# Varying a minibinder against a Tox-PL-2 domain-containing protein

The target is a Tox-PL-2 domain-containing protein from Cyanophyceae, or possibly one domain of it.

Target sequence: MDQIDQQELRQQITSIASRFGDFECEPCADAIEKFLRQQGISGKRIKLYTGSALGLYGNIFHDGLERNISTNGRHQGVIVELDGQEIVFDNIHHEGVERTKWLLNFHCSALDMGGSFHRTEITF

Starting binder: NKDPEIQLYAAQIQPLVEAAKDPARKAQILKTLRLNKGFGQKVAPPEKKPGFKQIFDEGIAEILNQ

Structure prediction before any mutation:
Amino acid sequence: MDQIDQQELRQQITSIASRFGDFECEPCADAIEKFLRQQGISGKRIKLYTGSALGLYGNIFHDGLERNISTNGRHQGVIVELDGQEIVFDNIHHEGVERTKWLLNFHCSALDMGGSFHRTEITF
Amino acid sequence: NKDPEIQLYAAQIQPLVEAAKDPARKAQILKTLRLNKGFGQKVAPPEKKPGFKQIFDEGIAEILNQ
């Protein structure tokens, strides 16, 4: 019963996320959060920031796709617990990716200089 | 080039060129510069933003000649 409900939940979130493309991370996350709140399901908004929106630091690249997914130094998604794992959905990963793997997909110039992404998680 | 955006990029590229002297960082920094050049030319093509390509090409060449 609960396993079937989580498979359906994942499919519903995937359907919502699939409506969004590159550079639409905030409206994608907004739509997923709205759906989860309407269902009475808790989750987290996860936000990444390079430390600067200026020039090179405004760009975030997806390593596997080898393309730019942000130009303002910021990216975000929604964490949902599914089958005991934290799965992140965003406008890039419509079907969800485990939280640790999701974080490893992204690169920016701050990492080249020995820094890291600033990360904020906000429960809703 | 007096374009403030190009000056900003040029100023940000130079520390990356210096960091690329470390062999452990060189390949990733070259990838970063090439990706930034490719995306930047897509959104600011050479006829609209002359000099953008040049500052990346110069940085990449400097790294490759180290």

Structures and outcomes here are computed rather than measured, with each effect drawn from a comparison of predicted interfaces.

## L16A, R25K, Q28R

Q: Binder L16 in helix 1 touches target D112 and M113. In helix 2, R25 hydrogen-bonds to the target's D112 backbone and Q28 touches target H107. Is the L16A, R25K, Q28R variant predicted to bind worse?

A: Yes, far worse, with no reliable placement on the target. Trimming leucine may leave a gap, though no swap is tested alone.

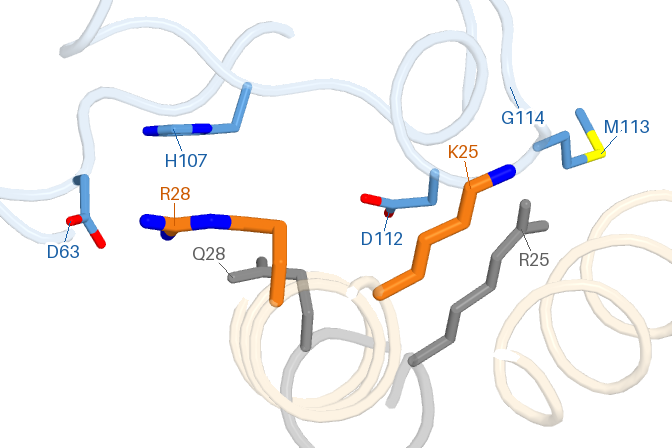
Q28R and R25K near target D63, H107 and D112, with old side chains gray, new ones orange and target residues blue. Only one of the repeated predictions is pictured each time, with dashes for its possible hydrogen bonds; only those that persist from model to model count as bonds in the text.

## Q28R, T32M, P45S

Q: Binder Q28 touches target H107, T32 in helix 2 hydrogen-bonds to target D112, and loop residue P45 makes no lasting contact. Hypothetically, would Q28R, T32M and P45S make predicted binding worse or better?

A: Better, and this becomes the parent sequence. R28 forms a salt bridge with target D63 and a hydrogen bond with H107, while M32 lies against target F61 and H107. Charge pairing and methionine's fit against these rings probably outweigh threonine's lost bond.

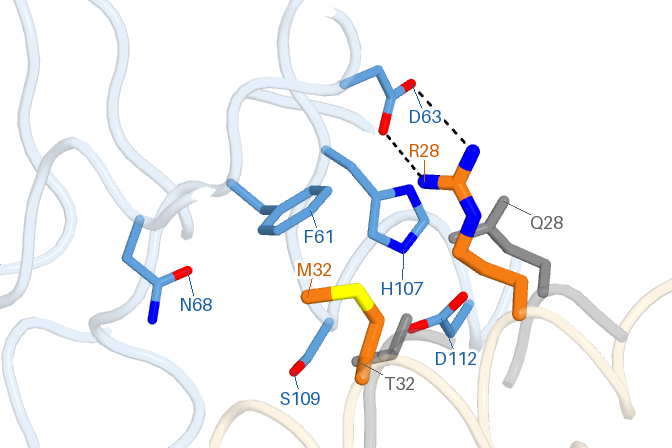
T32M and Q28R near target F61, D63, H107 and D112.

## L8W, A19L, L33I

Q: In helix 1, binder L8 rests on target L54 and A19 on target M113, while L33 in helix 2 grazes target L56. Can you tell me whether L8W, A19L and L33I damage the modelled interface?

A: Yes, predicted binding suffers greatly, and no convincing complex forms. The bulkier side chains may crowd helix 1 off the target.

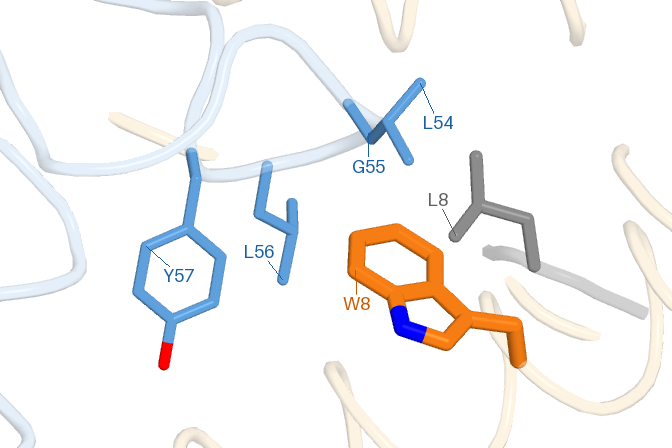
L8W near target L54, G55, L56 and Y57.

## L8A, P15V, R28M, K42L

Q: Binder L8 touches target L54, and R28 pairs with target D63. P15 in helix 1 brushes target Y57 and M113, and K42 in helix 2 brushes target T71. Will L8A, P15V, R28M and K42L let the modelled binder engage more strongly?

A: No, it is predicted to engage far less strongly, and its position is uncertain. Methionine cannot keep the salt bridge and alanine offers less packing surface, so both may contribute.

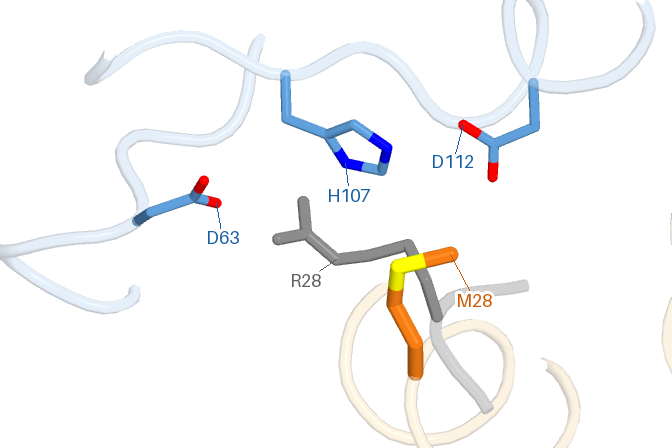
R28M near target D63, H107 and D112.

## I29V, L33F, G59A, L64E

Q: In helix 2, binder I29 touches target D112 and L33 grazes target L56. G59 and L64 in helix 3 lack lasting contacts. Is the I29V, L33F, G59A, L64E variant expected to bind worse?

A: No, better, and it becomes the parent sequence. V29 still touches target D112, while the other three stay off the interface. Binder Y9 gains a hydrogen bond to the target's G55 backbone, but other bonds disappear. The contacts don't clearly explain the gain, though alanine may steady helix 3.

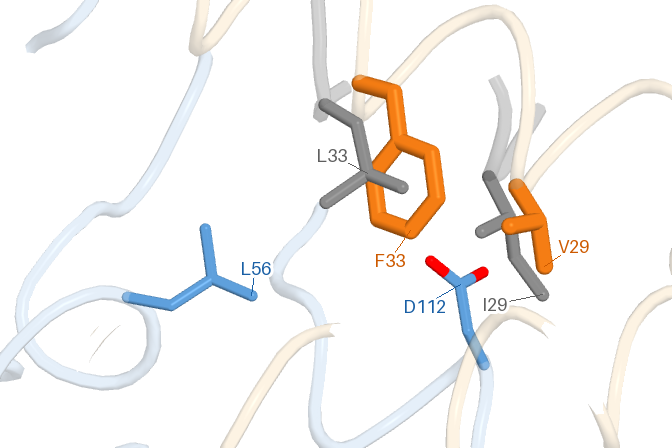
I29V and L33F near target L56 and D112.

## R28Q, M32T, N65S

Q: Binder R28 pairs with target D63, M32 covers target F61, H107 and C108, and N65 in helix 3 has no stable partner. Would R28Q, M32T and N65S make predicted binding worse or better?

A: Worse. Q28 and T32 both hydrogen-bond to target H107, and T32 also to target D112. These bonds apparently cannot replace the salt bridge, methionine's packing and binder R25's bond to the target backbone, which are all lost.

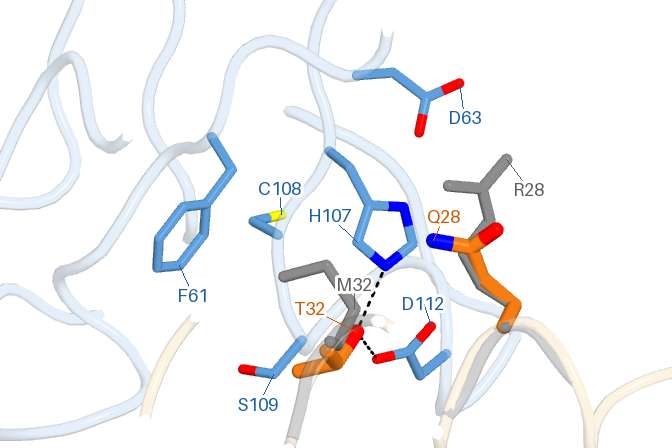
M32T and R28Q near target F61, D63, H107 and D112.

## N1Q, R25K, G38K, V43T

Q: Binder R25 bonds to the target's D112 backbone, while terminal N1 and helix 2's G38 and V43 lie outside the interface. Can you tell me whether N1Q, R25K, G38K and V43T damage the modelled interface?

A: Yes, predicted binding suffers. K25 only skims target D112, and the others gain no contacts. The missing bond may matter here, but the other swaps could also disturb the binder.

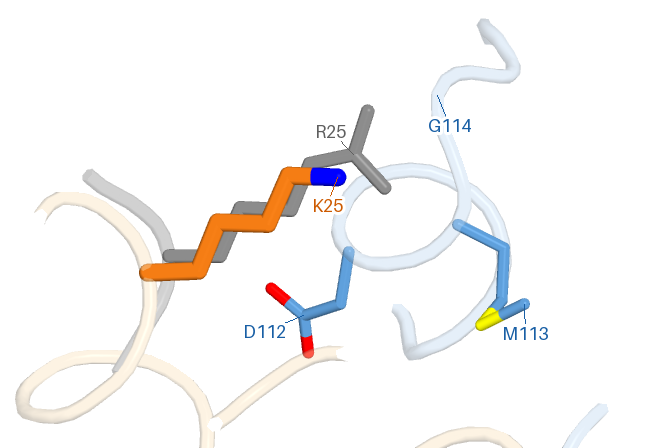
R25K near target D112, M113 and G114.

## R25H, L35R, F39L

Q: Along helix 2, binder R25 bonds to target D112, L35 touches target F61 and E66, and F39 nestles among target F23, F61, N68 and T71. Will R25H, L35R and F39L strengthen predicted engagement?

A: No, it is predicted to be far weaker. H25 loses the hydrogen bond, and L39 no longer reaches target F23 or T71. R35 pairs with target D63, but binder K31 loses that pairing, suggesting that one salt bridge merely replaces another.

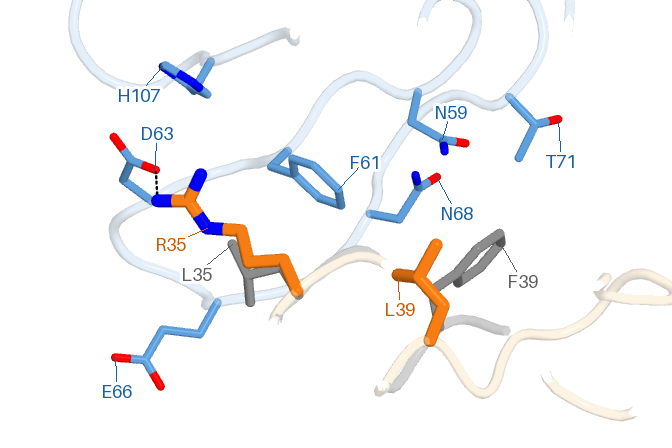
F39L and L35R near target F61, D63, N68 and T71.

## L16M, A19V, V29I

Q: Binder L16 touches target S109, D112 and M113, A19 grazes the latter two, and V29 touches target D112. Is the L16M, A19V, V29I variant predicted to bind worse?

A: Yes, worse. M16 and I29 keep the same partners, and V19 settles against target M113 as binder P15 loses that contact. Such small shifts offer no clear explanation.

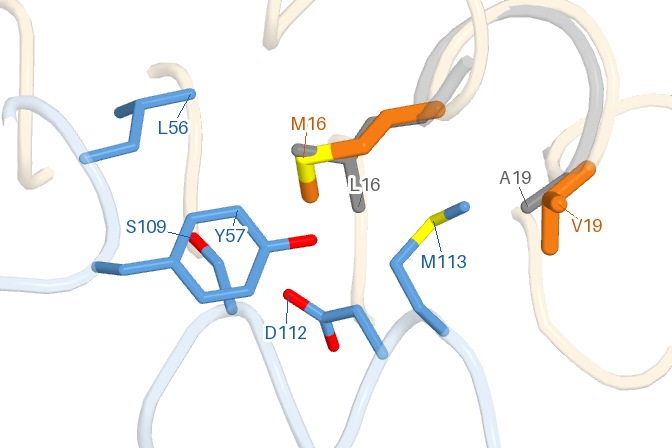
L16M and A19V near target S109, D112 and M113.

## R25K, V29I, M32T

Q: Binder R25 and V29 meet target D112, while M32 covers target F61, H107 and C108. Hypothetically, would R25K, V29I and M32T make predicted binding worse or better?

A: Neither, so the parent sequence stays. K25 keeps the backbone bond, I29 still touches target D112, and T32 touches only target H107. Threonine seems tolerable in this combination, which hints that losing R28 mattered in the R28Q, M32T, N65S variant.

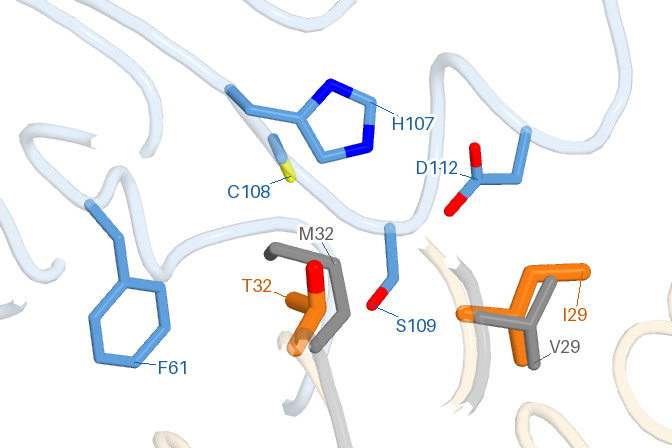
M32T and V29I near target F61, H107 and D112.

## Q12N, L16K, R25Y

Q: Binder Q12 in helix 1 hydrogen-bonds to the target backbone at L54 and L56, as R25 does at target D112. Binder L16 touches target S109, D112 and M113. Could you tell me whether Q12N, L16K and R25Y damage the modelled interface?

A: Yes, predicted binding suffers severely, with no dependable pose. Asparagine may be too short for the backbone bonds, and lysine may bury a charge where leucine packed.

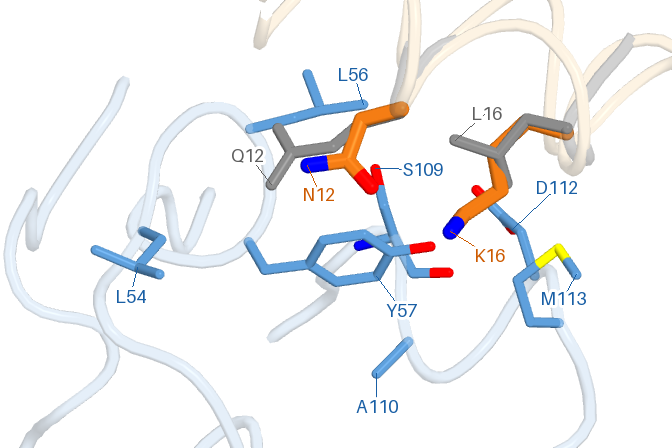
Q12N and L16K, laid onto the parent's pose, near target L54, L56 and M113.

## P15E, R25K, M32Y, N36Q

Q: Binder P15 touches target M113, R25 bonds to target D112, and M32 covers target F61, H107 and C108. N36 in helix 2 hydrogen-bonds to target N59. Will P15E, R25K, M32Y and N36Q let the modelled binder engage more strongly?

A: No, it is expected to engage about as strongly, so the parent sequence stays. E15 adds a hydrogen bond to target Y57, and Y32 adds one to target D63 while still touching F61 and H107. Binder K25 and Q36 preserve the existing bonds. Losses elsewhere, including binder Y9's bond to target G55, may offset the gains.

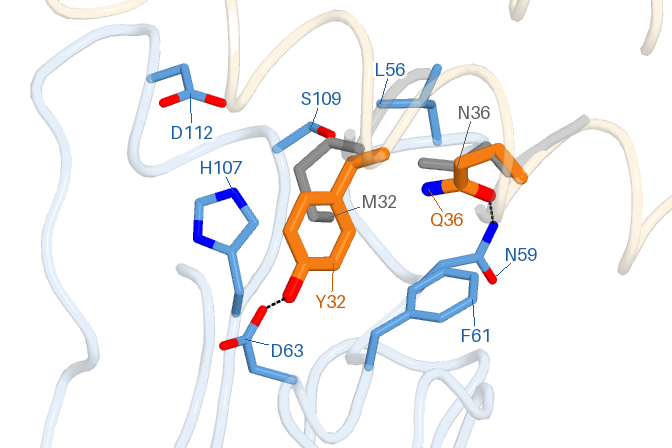
M32Y and N36Q near target N59, F61, D63 and H107.

## K31H, M32H, F39K

Q: Binder K31 in helix 2 forms salt bridges with target D63 and E66, while M32 and F39 both lean on target F61. Is the K31H, M32H, F39K variant predicted to bind worse?

A: Yes, far worse, and no trustworthy arrangement emerges. Mostly neutral histidine probably forfeits the salt bridges, and lysine is a poor substitute for an aromatic ring.

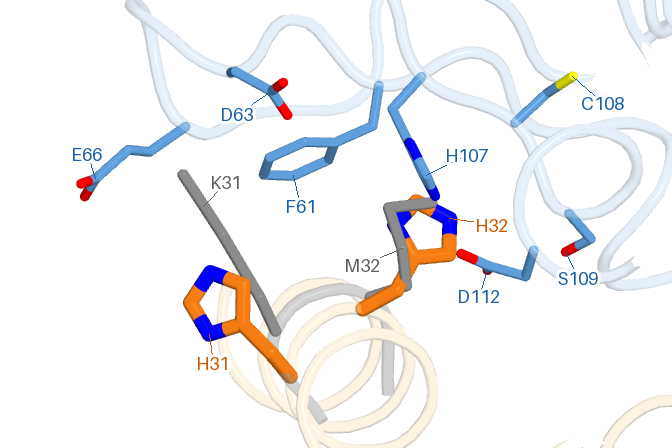
M32H and K31H near target F61, D63, E66 and H107.

## L8V, L16Y, R25Q, R28S

Q: Binder L8 touches target L54 and G55, L16 and R25 both meet target D112, and R28 pairs with target D63. Would L8V, L16Y, R25Q and R28S make predicted binding worse or better?

A: Much worse, leaving the binder's placement unresolved. Tyrosine may be too large for leucine's space, and removing both arginines probably reduces attraction to this acidic surface.

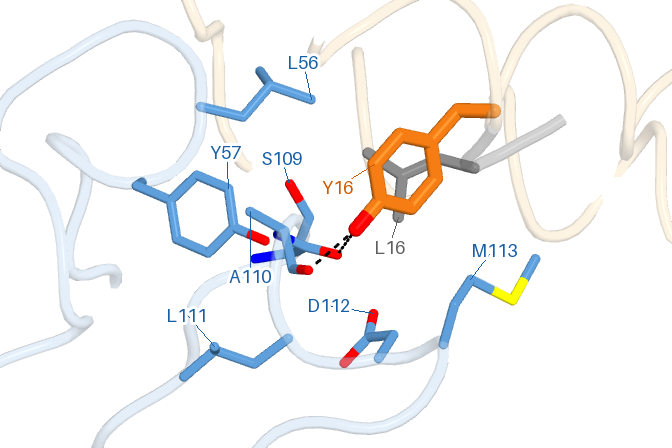
L16Y near target L56, S109, D112 and M113.

## L8Y, Y9W, R25Y, R28Y

Q: In helix 1, binder L8 touches target L54 and G55, and Y9 hydrogen-bonds to target G55 and N59. Binder R25 and R28 hold target D112 and D63, respectively. Can you tell me whether L8Y, Y9W, R25Y and R28Y damage the modelled interface?

A: Yes, predicted binding suffers heavily, without a credible docking position. Bulky rings probably cannot reproduce the arginines' charge and flexibility, and tryptophan lacks tyrosine's hydroxyl.

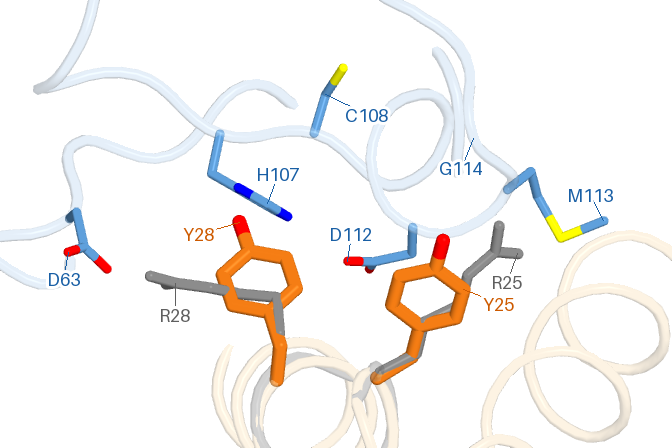
R28Y and R25Y, laid onto the parent's pose, near target D63, H107 and D112.

## Y9K, L16A, R25W, L35R

Q: Binder Y9 touches target G55, L56 and N59, L16 and R25 meet target D112, and L35 rests on target F61 and E66. Will Y9K, L16A, R25W and L35R strengthen predicted engagement?

A: No, it is predicted to be far weaker, with no well-defined complex. Replacing three packing side chains with charged or tiny ones probably undermines both contacting helices.

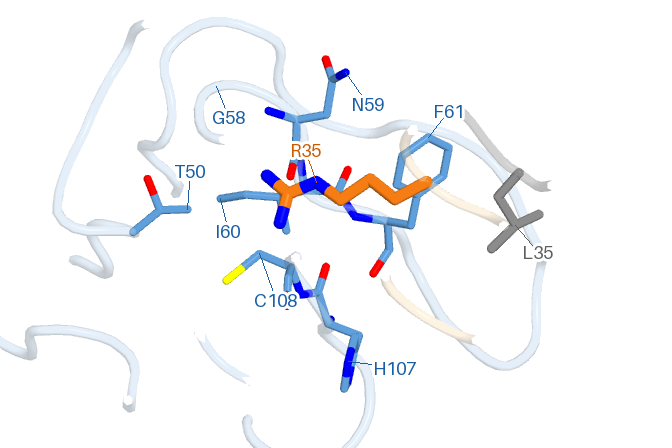
L35R, laid onto the parent's pose, near target N59, F61 and H107.

## What the target wants

The best design is the parent sequence carrying Q28R, I29V, T32M, L33F, P45S, G59A and L64E. It has a confidently modelled interface and is predicted to bind far better than the start.

Final binder: NKDPEIQLYAAQIQPLVEAAKDPARKARVLKMFRLNKGFGQKVASPEKKPGFKQIFDEAIAEIENQ

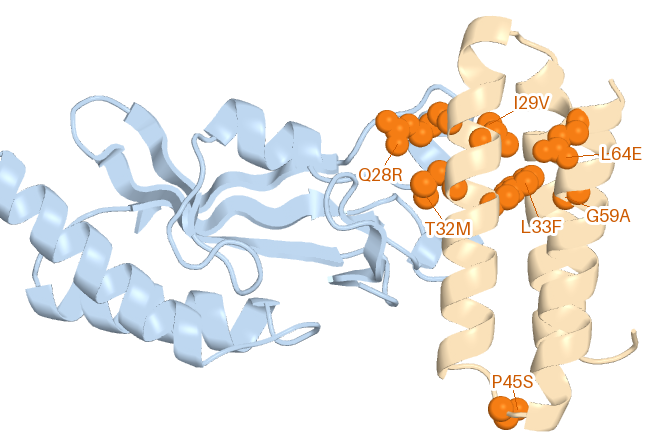
The whole final complex, with the target pale blue, the binder pale orange and side chains that differ from the start as orange spheres.

Because the swaps come in groups, preferences at single positions are inferences. On binder helix 1, the predictions favor medium-sized hydrophobic side chains: L8 beside target L54, and L16 against target S109, D112 and M113. Between them, binder Y9 and Q12 supply hydrogen bonds to the target backbone from L54 to L56.

On binder helix 2, they favor positive charges at 28 and 31 facing target D63 and E66, and a long hydrogen-bond donor at 25 for the target's D112 backbone, where lysine sometimes serves. Binder M32, L35 and aromatic F39 pack around target F61, and an amide at 36 reaches target N59. Position 32 also accepts threonine or tyrosine in some combinations.

The predictions disfavor combinations that markedly shrink or enlarge binder L8 or L16, shorten Q12, remove helix 2's interface charges, put a charge at 35 or give up the ring at 39.